Mutating a minibinder against YknY

The target is the putative ABC transporter ATP-binding protein YknY, from Bacillales.

Target sequence: MRELSDEKKAYLRNRHIGFVFQSFFLLPRLTAAENVELPLIYRGMDARSRKTRAAEALDRVGLSDREKHLPGELSGGQRQRVAIARALVNSPKLVLADEPTGNLDTATGTEIMEILKDLNGRGTTVVLITHEKEIADFARRTLLIRDGRIICQ

Starting binder sequence: GEYEFFGEDENVAEFNFDLEKTLEIVEKSLKELPKEGMNELIRRVMKVLGLVIVRLKREDPNNKKLIKQAEKVFKKYKKYLQ

Co-folded model of the target and the binder:
Amino acid sequence: MRELSDEKKAYLRNRHIGFVFQSFFLLPRLTAAENVELPLIYRGMDARSRKTRAAEALDRVGLSDREKHLPGELSGGQRQRVAIARALVNSPKLVLADEPTGNLDTATGTEIMEILKDLNGRGTTVVLITHEKEIADFARRTLLIRDGRIICQ
Amino acid sequence: GEYEFFGEDENVAEFNFDLEKTLEIVEKSLKELPKEGMNELIRRVMKVLGLVIVRLKREDPNNKKLIKQAEKVFKKYKKYLQ
Repeated sequence: MRELSDEKKAYLRNRHIGFVFQSFFLLPRLTAAENVELPLIYRGMDARSRKTRAAEALDRVGLSDREKHLPGELSGGQRQRVAIARALVNSPKLVLADEPTGNLDTATGTEIMEILKDLNGRGTTVVLITHEKEIADFARRTLLIRDGRIICQ
Repeated sequence: GEYEFFGEDENVAEFNFDLEKTLEIVEKSLKELPKEGMNELIRRVMKVLGLVIVRLKREDPNNKKLIKQAEKVFKKYKKYLQ
């Protein structure tokens, strides 16, 4: 897909940080697996290898049976699982999750947070940005940005 | 102050990480990002850097070299914040 904005290309190409966004930013005409492949395409990985890795990443988020689904065929929670798999597929050392549950109901949001917690338990650094205190409480440490400033706790 | 971000009040939270390693990751990411049209992505990464700086000053204040390094990176890229 050569018609992506420069910003979309930048976060998909970043090998140090995997990004998870509130609005998922899945390409609506690509399947779940194809969305997860995007960072590997920008890395120049051959088709066989990137399909294998995308399948593995989707399996890690519990979506092995949804690989061929378009985003419009997925629930919000399933779309976010795809986005997490995409963020993971290039084995980043840090995942930055910006309001990852902001478009999800409470029960689904808890499921997404448990996935992120599991990633951290496996050695991936996870940083969460959220205006919701209850979601921030899943993390070990919280800082507040208030009136544009970081406030120590 | 020098660590100002535009937008809503937010919590920046982390799941148990190494501050020095995180600074390295953030610095490499900022160096490699295209600078044009990347304000939102840079802003998000800068929030992580702000977290690192505040935690360094709070938890390892005698590590002045690392704090200065982190602050230098922040100042270099703060022009991309609105």

All structures and binding effects here are computed rather than measured, so they may be mistaken.

1. Q: What does E32D, in the binder's first helix, do?

A: Computed binding stays about level. Glu32 both hydrogen-bonds to and rests against target His16. The shorter aspartate keeps only the hydrogen bond, which appears to suffice. The starting binder remains the working design.

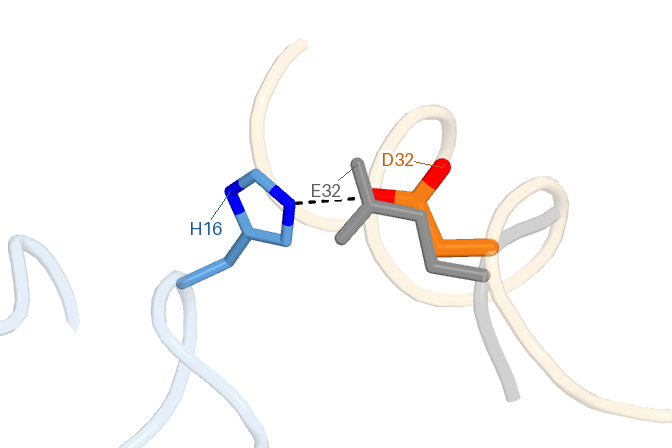
E32D beside target His16, with the old side chain gray, the new one orange and target residues blue. In every panel, a dashed line is a polar contact in that particular model; some don't hold up in repeat predictions, and the text doesn't count them.

2. Q: How does the binder fare with E4D in its opening loop and R58E in its second helix?

A: The modelled interaction hardly changes. Asp4 still touches target Arg149 but loses the salt bridge. Glu58 leaves target Gln153 to pair with target Arg141, while binder Glu14 loses its own bridge to that arginine. Neither mutation is kept.

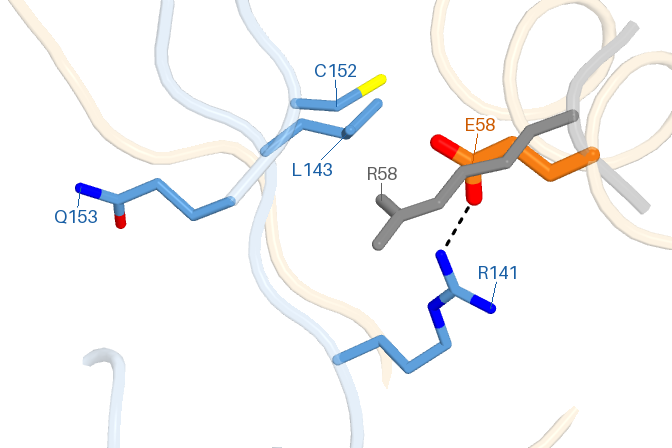
R58E with target Arg141, Leu143, Cys152 and Gln153.

3. Q: What follows from G37K, in the loop between the binder's first two helices?

A: There is little change in computed binding. Gly37 only grazes target Glu7, and the lysine finds no lasting partner despite its opposite charge. Glycine stays.

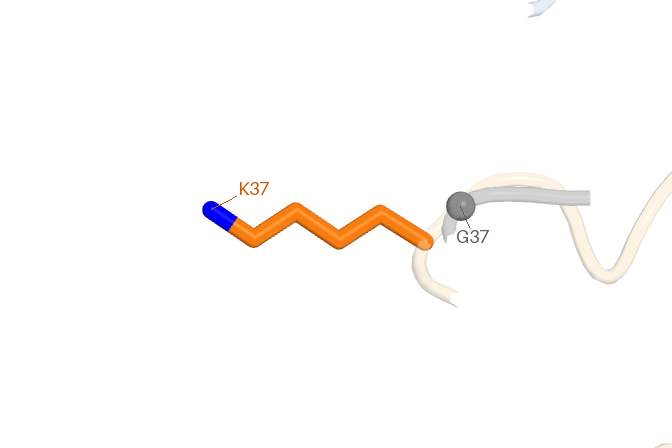
G37K, with no target residue near enough to be drawn.

4. Q: What happens with E14F in the binder's strand, F15V just beyond it and L41E in the second helix?

A: The modelled interaction gets much weaker, and the mutant is dropped. Phe14 loses glutamate's salt bridge to target Arg141 and its backbone hydrogen bonds to Arg140 and Arg141. The smaller Val15 no longer reaches target Lys117, Phe138 or Ala139. Glu41 gains hydrogen bonds but puts a charge against target Phe19. Any of these could contribute.

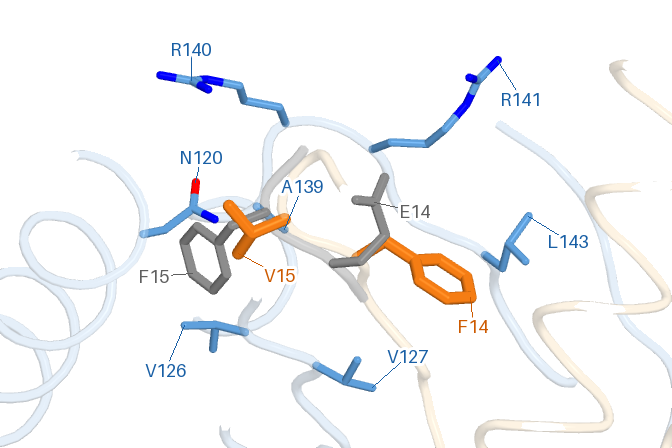
F15V and E14F with target Asn120, Val126, Ala139, Arg140 and Arg141.

5. Q: What is the effect of R44Y, in the binder's second helix?

A: Computed binding holds roughly steady. Tyrosine trades arginine's salt bridge to target Asp98 for a hydrogen bond and adds contact with target Tyr11, Leu96 and Ile129. Wider packing may offset the lost charge pair. Arg44 is retained.

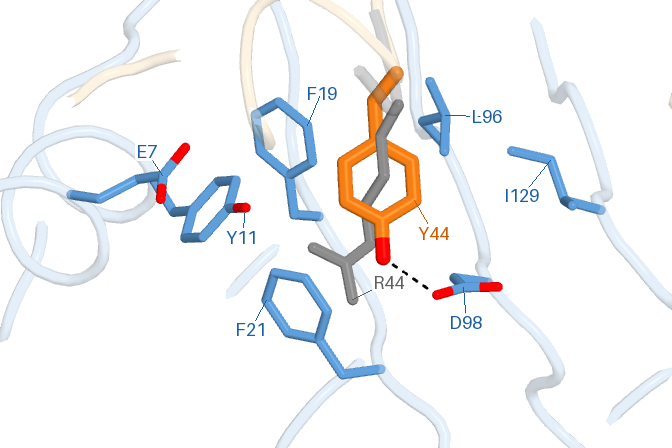
R44Y with target Tyr11, Phe21, Leu96, Asp98 and Ile129.

6. Q: How about the binder loop mutations Y3H and L33F, with E59A in the second helix?

A: They leave the modelled interaction much as it was and are not adopted. Both loop positions only skim the target, before and after. Ala59 gives up a salt bridge to target Arg141, which seems dispensable here.

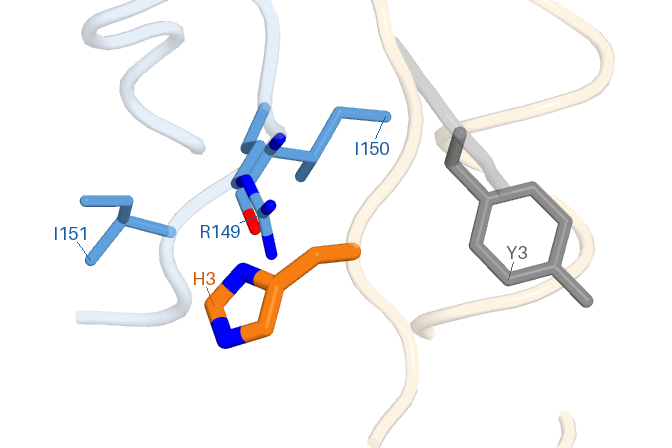
Y3H near target Arg149, Ile150 and Ile151, with the old binder laid onto the new pose.

7. Q: What do K47S and E59I, both in the binder's second helix, do?

A: Computed binding goes down, so both are discarded. Lysine's long chain lies against target Ile129 and Ile145, whereas serine scarcely reaches Ile129. Ile59 loses the bridge to target Arg141, but mutant 6 tolerates that loss, making Ser47 the likelier cause.

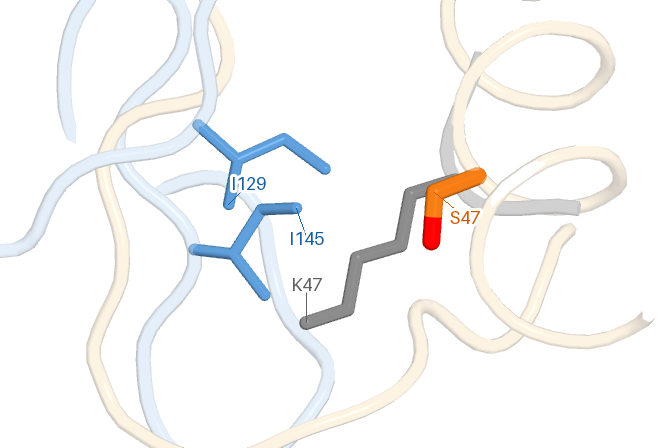
K47S with target Ile129 and Ile145.

8. Q: What comes of L41M, in the binder's second helix?

A: The modelled interaction gets stronger. Methionine keeps leucine's contacts with target Ala10, Tyr11 and Phe19 and also reaches Glu7 and Asn14, while its backbone hydrogen-bonds to target Glu7 and Tyr11. A longer, flexible nonpolar chain probably fits this patch better. This mutant becomes the working design.

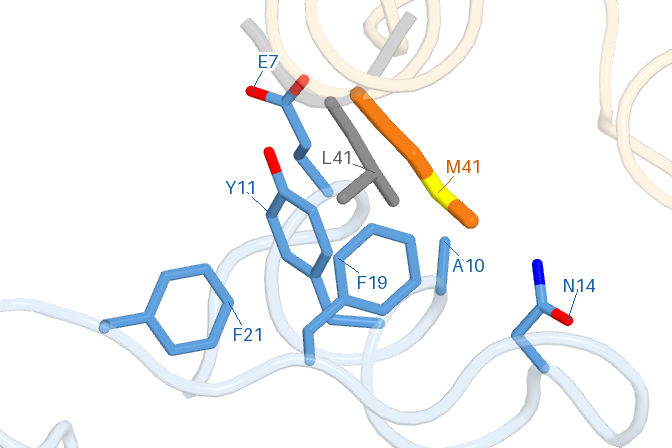
L41M with target Glu7, Ala10, Tyr11, Asn14 and Phe19.

9. Q: How does F15M, just past the binder's strand, fare?

A: Computed binding is about the same. Methionine covers the same target residues as phenylalanine, including Val126 and Phe138, suggesting that nonpolar bulk matters more than a ring. Phe15 stays.

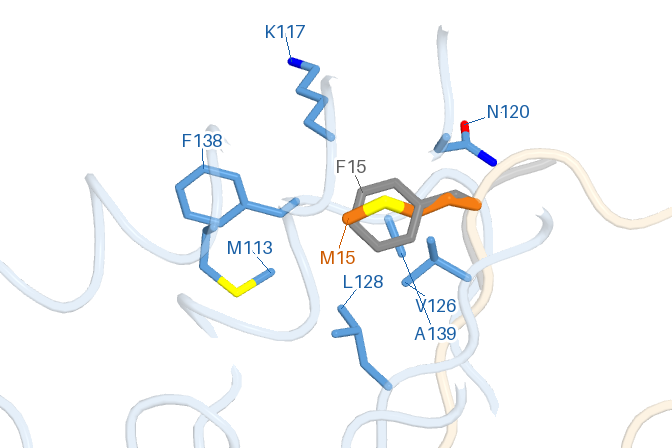
F15M with target Lys117, Asn120, Val126, Phe138 and Ala139.

10. Q: What happens when the binder's strand takes E10G, V12K and A13N?

A: Computed binding goes down sharply. All three positions lose steady contact, including backbone hydrogen bonds to target Ile145, Leu143 and Leu128, and the binder shifts on the target. Flexible glycine and polar groups on a nonpolar surface plausibly undo the strand pairing. None is kept.

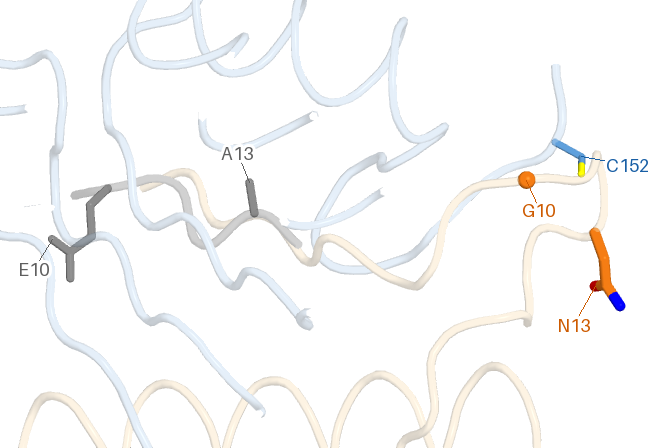
A13N and E10G with target Cys152, the old binder laid onto the new pose.

11. Q: What about N11Y in the binder's strand with R55F in its second helix?

A: Computed binding goes up, and both join the working design. Binder Tyr11 keeps asparagine's backbone pairing with target Thr130 and spreads onto target His131, Glu132, Lys133 and Leu144. Phe55 still lies against target Arg141, now without a like charge, and also touches target Thr142. Added packing, reduced repulsion or both could be responsible.

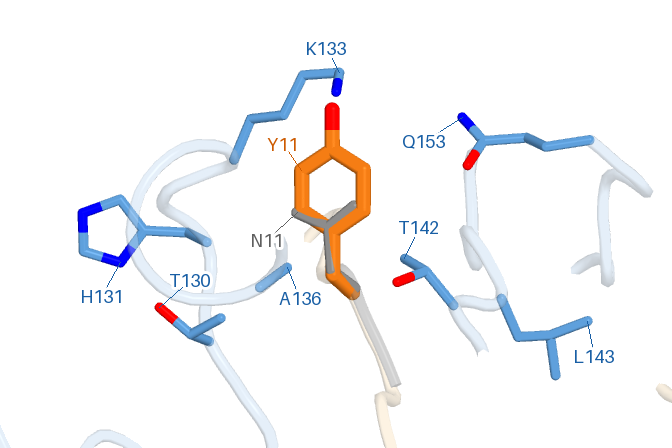
N11Y with target Thr130, His131, Lys133, Ala136 and Thr142.

12. Q: What results from the binder loop mutations F5L and F17Y, plus K21P in the first helix?

A: The modelled interaction is essentially unchanged. Leu5 preserves the contacts with target Ile145 and Ile150, Tyr17 moves from target Thr125 to Arg140, and Pro21 loses only a glancing touch on target Gly123. The mutant is set aside.

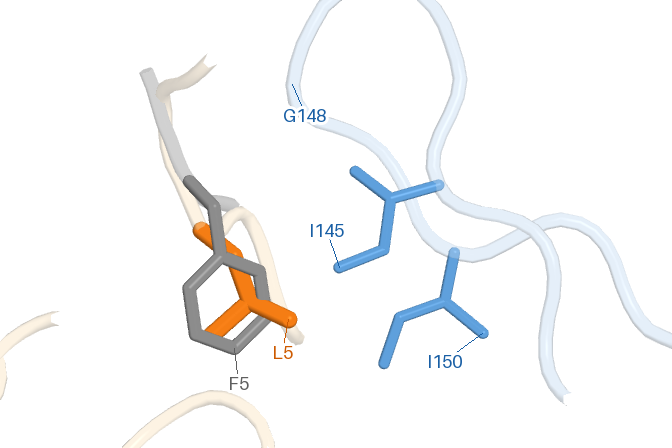
F5L with target Ile145, Gly148 and Ile150.

13. Q: How does the binder respond to Y11W and E14K in the strand and R44N in the second helix?

A: Its modelled interaction gets far weaker, and none is carried forward. Trp11 still packs broadly, but Lys14 turns the salt bridge with target Arg141 into a meeting of like charges. Asn44 loses target Phe21 and the bridge to Asp98. The two charge changes are plausible causes, though neither is tested alone.

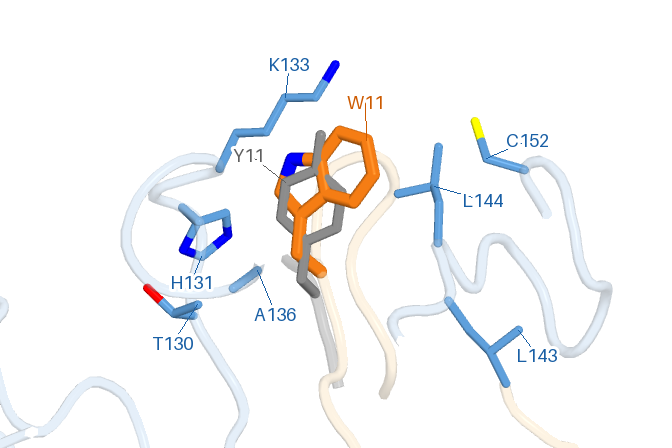
Y11W with target Thr130, His131, Lys133, Ala136, Leu144 and Cys152.

14. Q: What do E10Y in the binder's strand and E40S and G50L in its second helix do?

A: Computed binding barely moves. Tyr10 keeps glutamate's contacts, Ser40 adds a hydrogen bond to target Tyr11, and Leu50 settles against target Leu143 and Ile150. Binder Phe5 and Val12 lose packing, perhaps cancelling those gains. The working design stands.

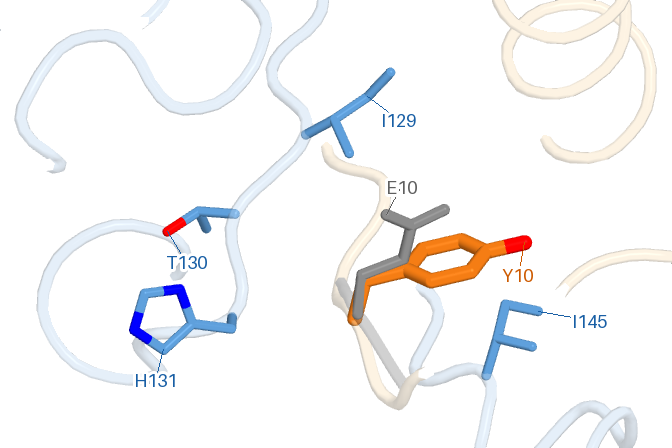
E10Y with target Ile129, Thr130, His131 and Ile145.

15. Q: What is the effect of E4R, N16G and F17M, all in binder loops?

A: A stronger modelled interaction results, and all three enter the working design. Arg4 lies against target Arg149 despite their like charges, while binder Glu2 gains a salt bridge to it. Gly16 largely lets go of target Arg140, and Met17 keeps phenylalanine's contacts with target Thr125 and Arg141. The new bridge may help, but the contacts do not clearly explain the gain.

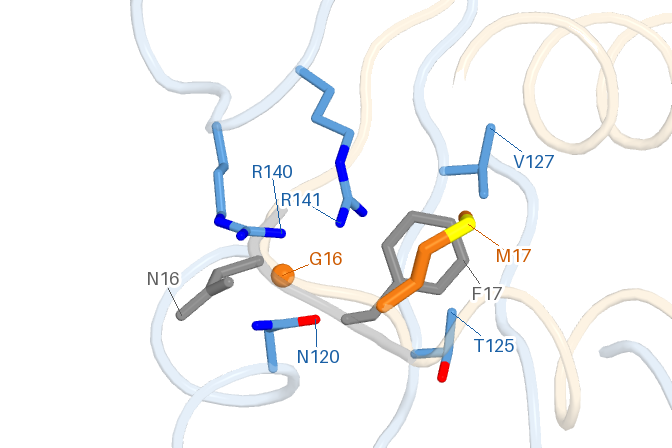
F17M and N16G with target Asn120, Thr125, Arg140 and Arg141.

16. Q: What comes of F5L and G7P, in the binder's opening loop?

A: Computed binding shows no real change, and neither is kept. This time Leu5 loses contact with target Ile145 and Ile150, but binder Phe6 moves onto that Ile145, possibly compensating. Position 7 has no lasting contact either way.

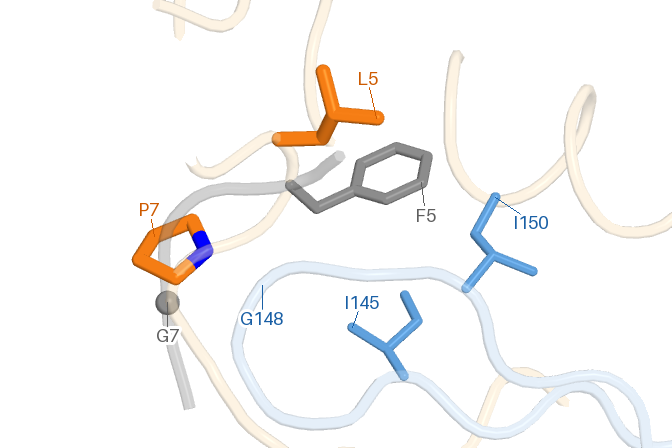
F5L and G7P with target Ile145, Gly148 and Ile150.

17. Q: How about E10I and V12H in the binder's strand, with M17F in the following loop?

A: Computed binding goes down steeply, and the mutant is dropped. Both strand positions keep their backbone pairing but stop packing against target Ile145, and polar His12 now meets target Ile129. Phe17 loosens from target Thr125 and Arg141. Earlier working designs carry Phe17, so the strand mutations seem the likelier cause.

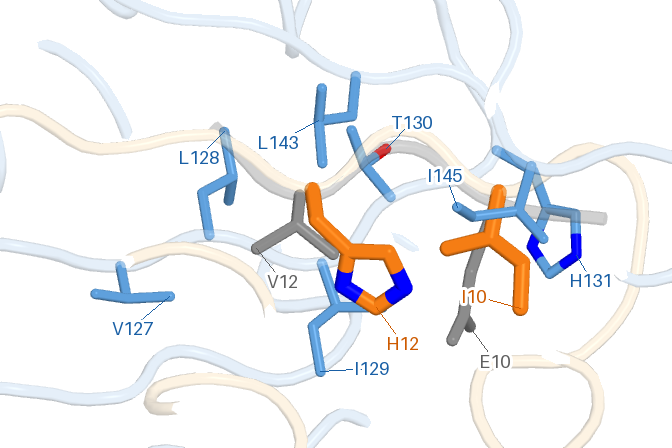
E10I and V12H with target Ile129, His131, Leu143 and Ile145.

18. Q: What happens with S29G in the binder's first helix and R58Y in its second?

A: The modelled interaction gets weaker, so neither is adopted. Gly29 hydrogen-bonds to target Asn14 through its backbone but loses serine's packing against target His16 and Ile17, and it may loosen the helix. Position 58 loses only a faint contact with target Gln153, which points tentatively to S29G.

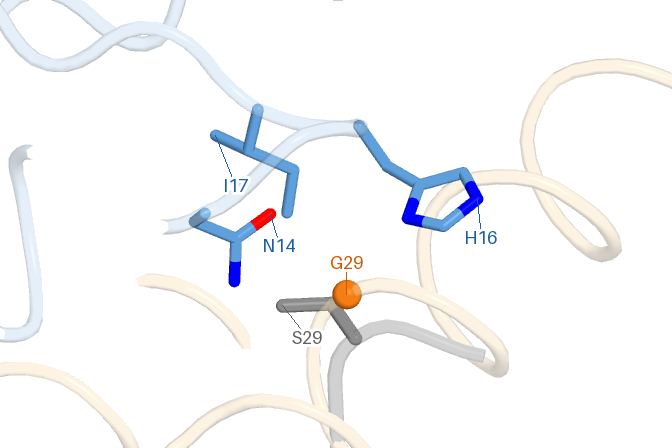
S29G with target Asn14, His16 and Ile17.

The best design overall carries E4R, N11Y, N16G, F17M, L41M and R55F. Its interface is confidently predicted, and its modelled interaction is far stronger than the starting binder's.

Final sequence: GEYRFFGEDEYVAEFGMDLEKTLEIVEKSLKELPKEGMNEMIRRVMKVLGLVIVFLKREDPNNKKLIKQAEKVFKKYKKYLQ

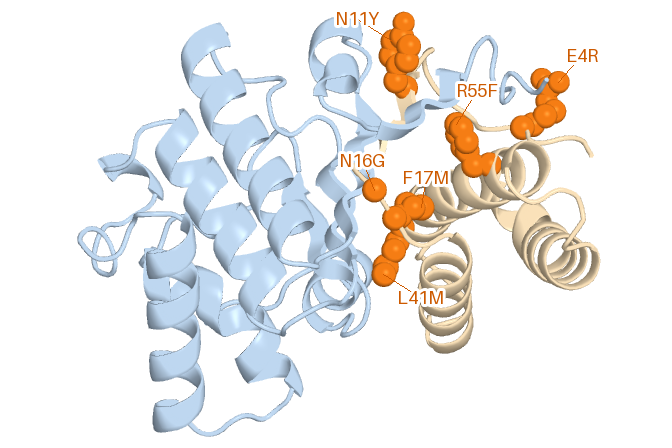
The final complex, with the target pale blue, the binder pale orange and the mutated side chains as orange spheres.

The predictions favor a binder whose strand, positions 10 to 14, pairs with the target's backbone. They favor Val12 against target Ile145, a small Ala13, Glu14 opposite target Arg141, and a large nonpolar residue at 15. In the binder's helices they favor methionine at 41, the only gain traced to a single mutation, along with Ser29, Lys47 and a residue at 44 that reaches target Phe21 and Asp98, such as arginine or tyrosine. Binder Tyr11 and Phe55 are supported as a pair, and Arg4, Gly16 and Met17 as a set.

The changes to avoid are inferred from combined mutations: polar residues at binder positions 12 and 13, loss of the acid at 14, a charge at 41, and shorter side chains at 15, 29, 44 or 47.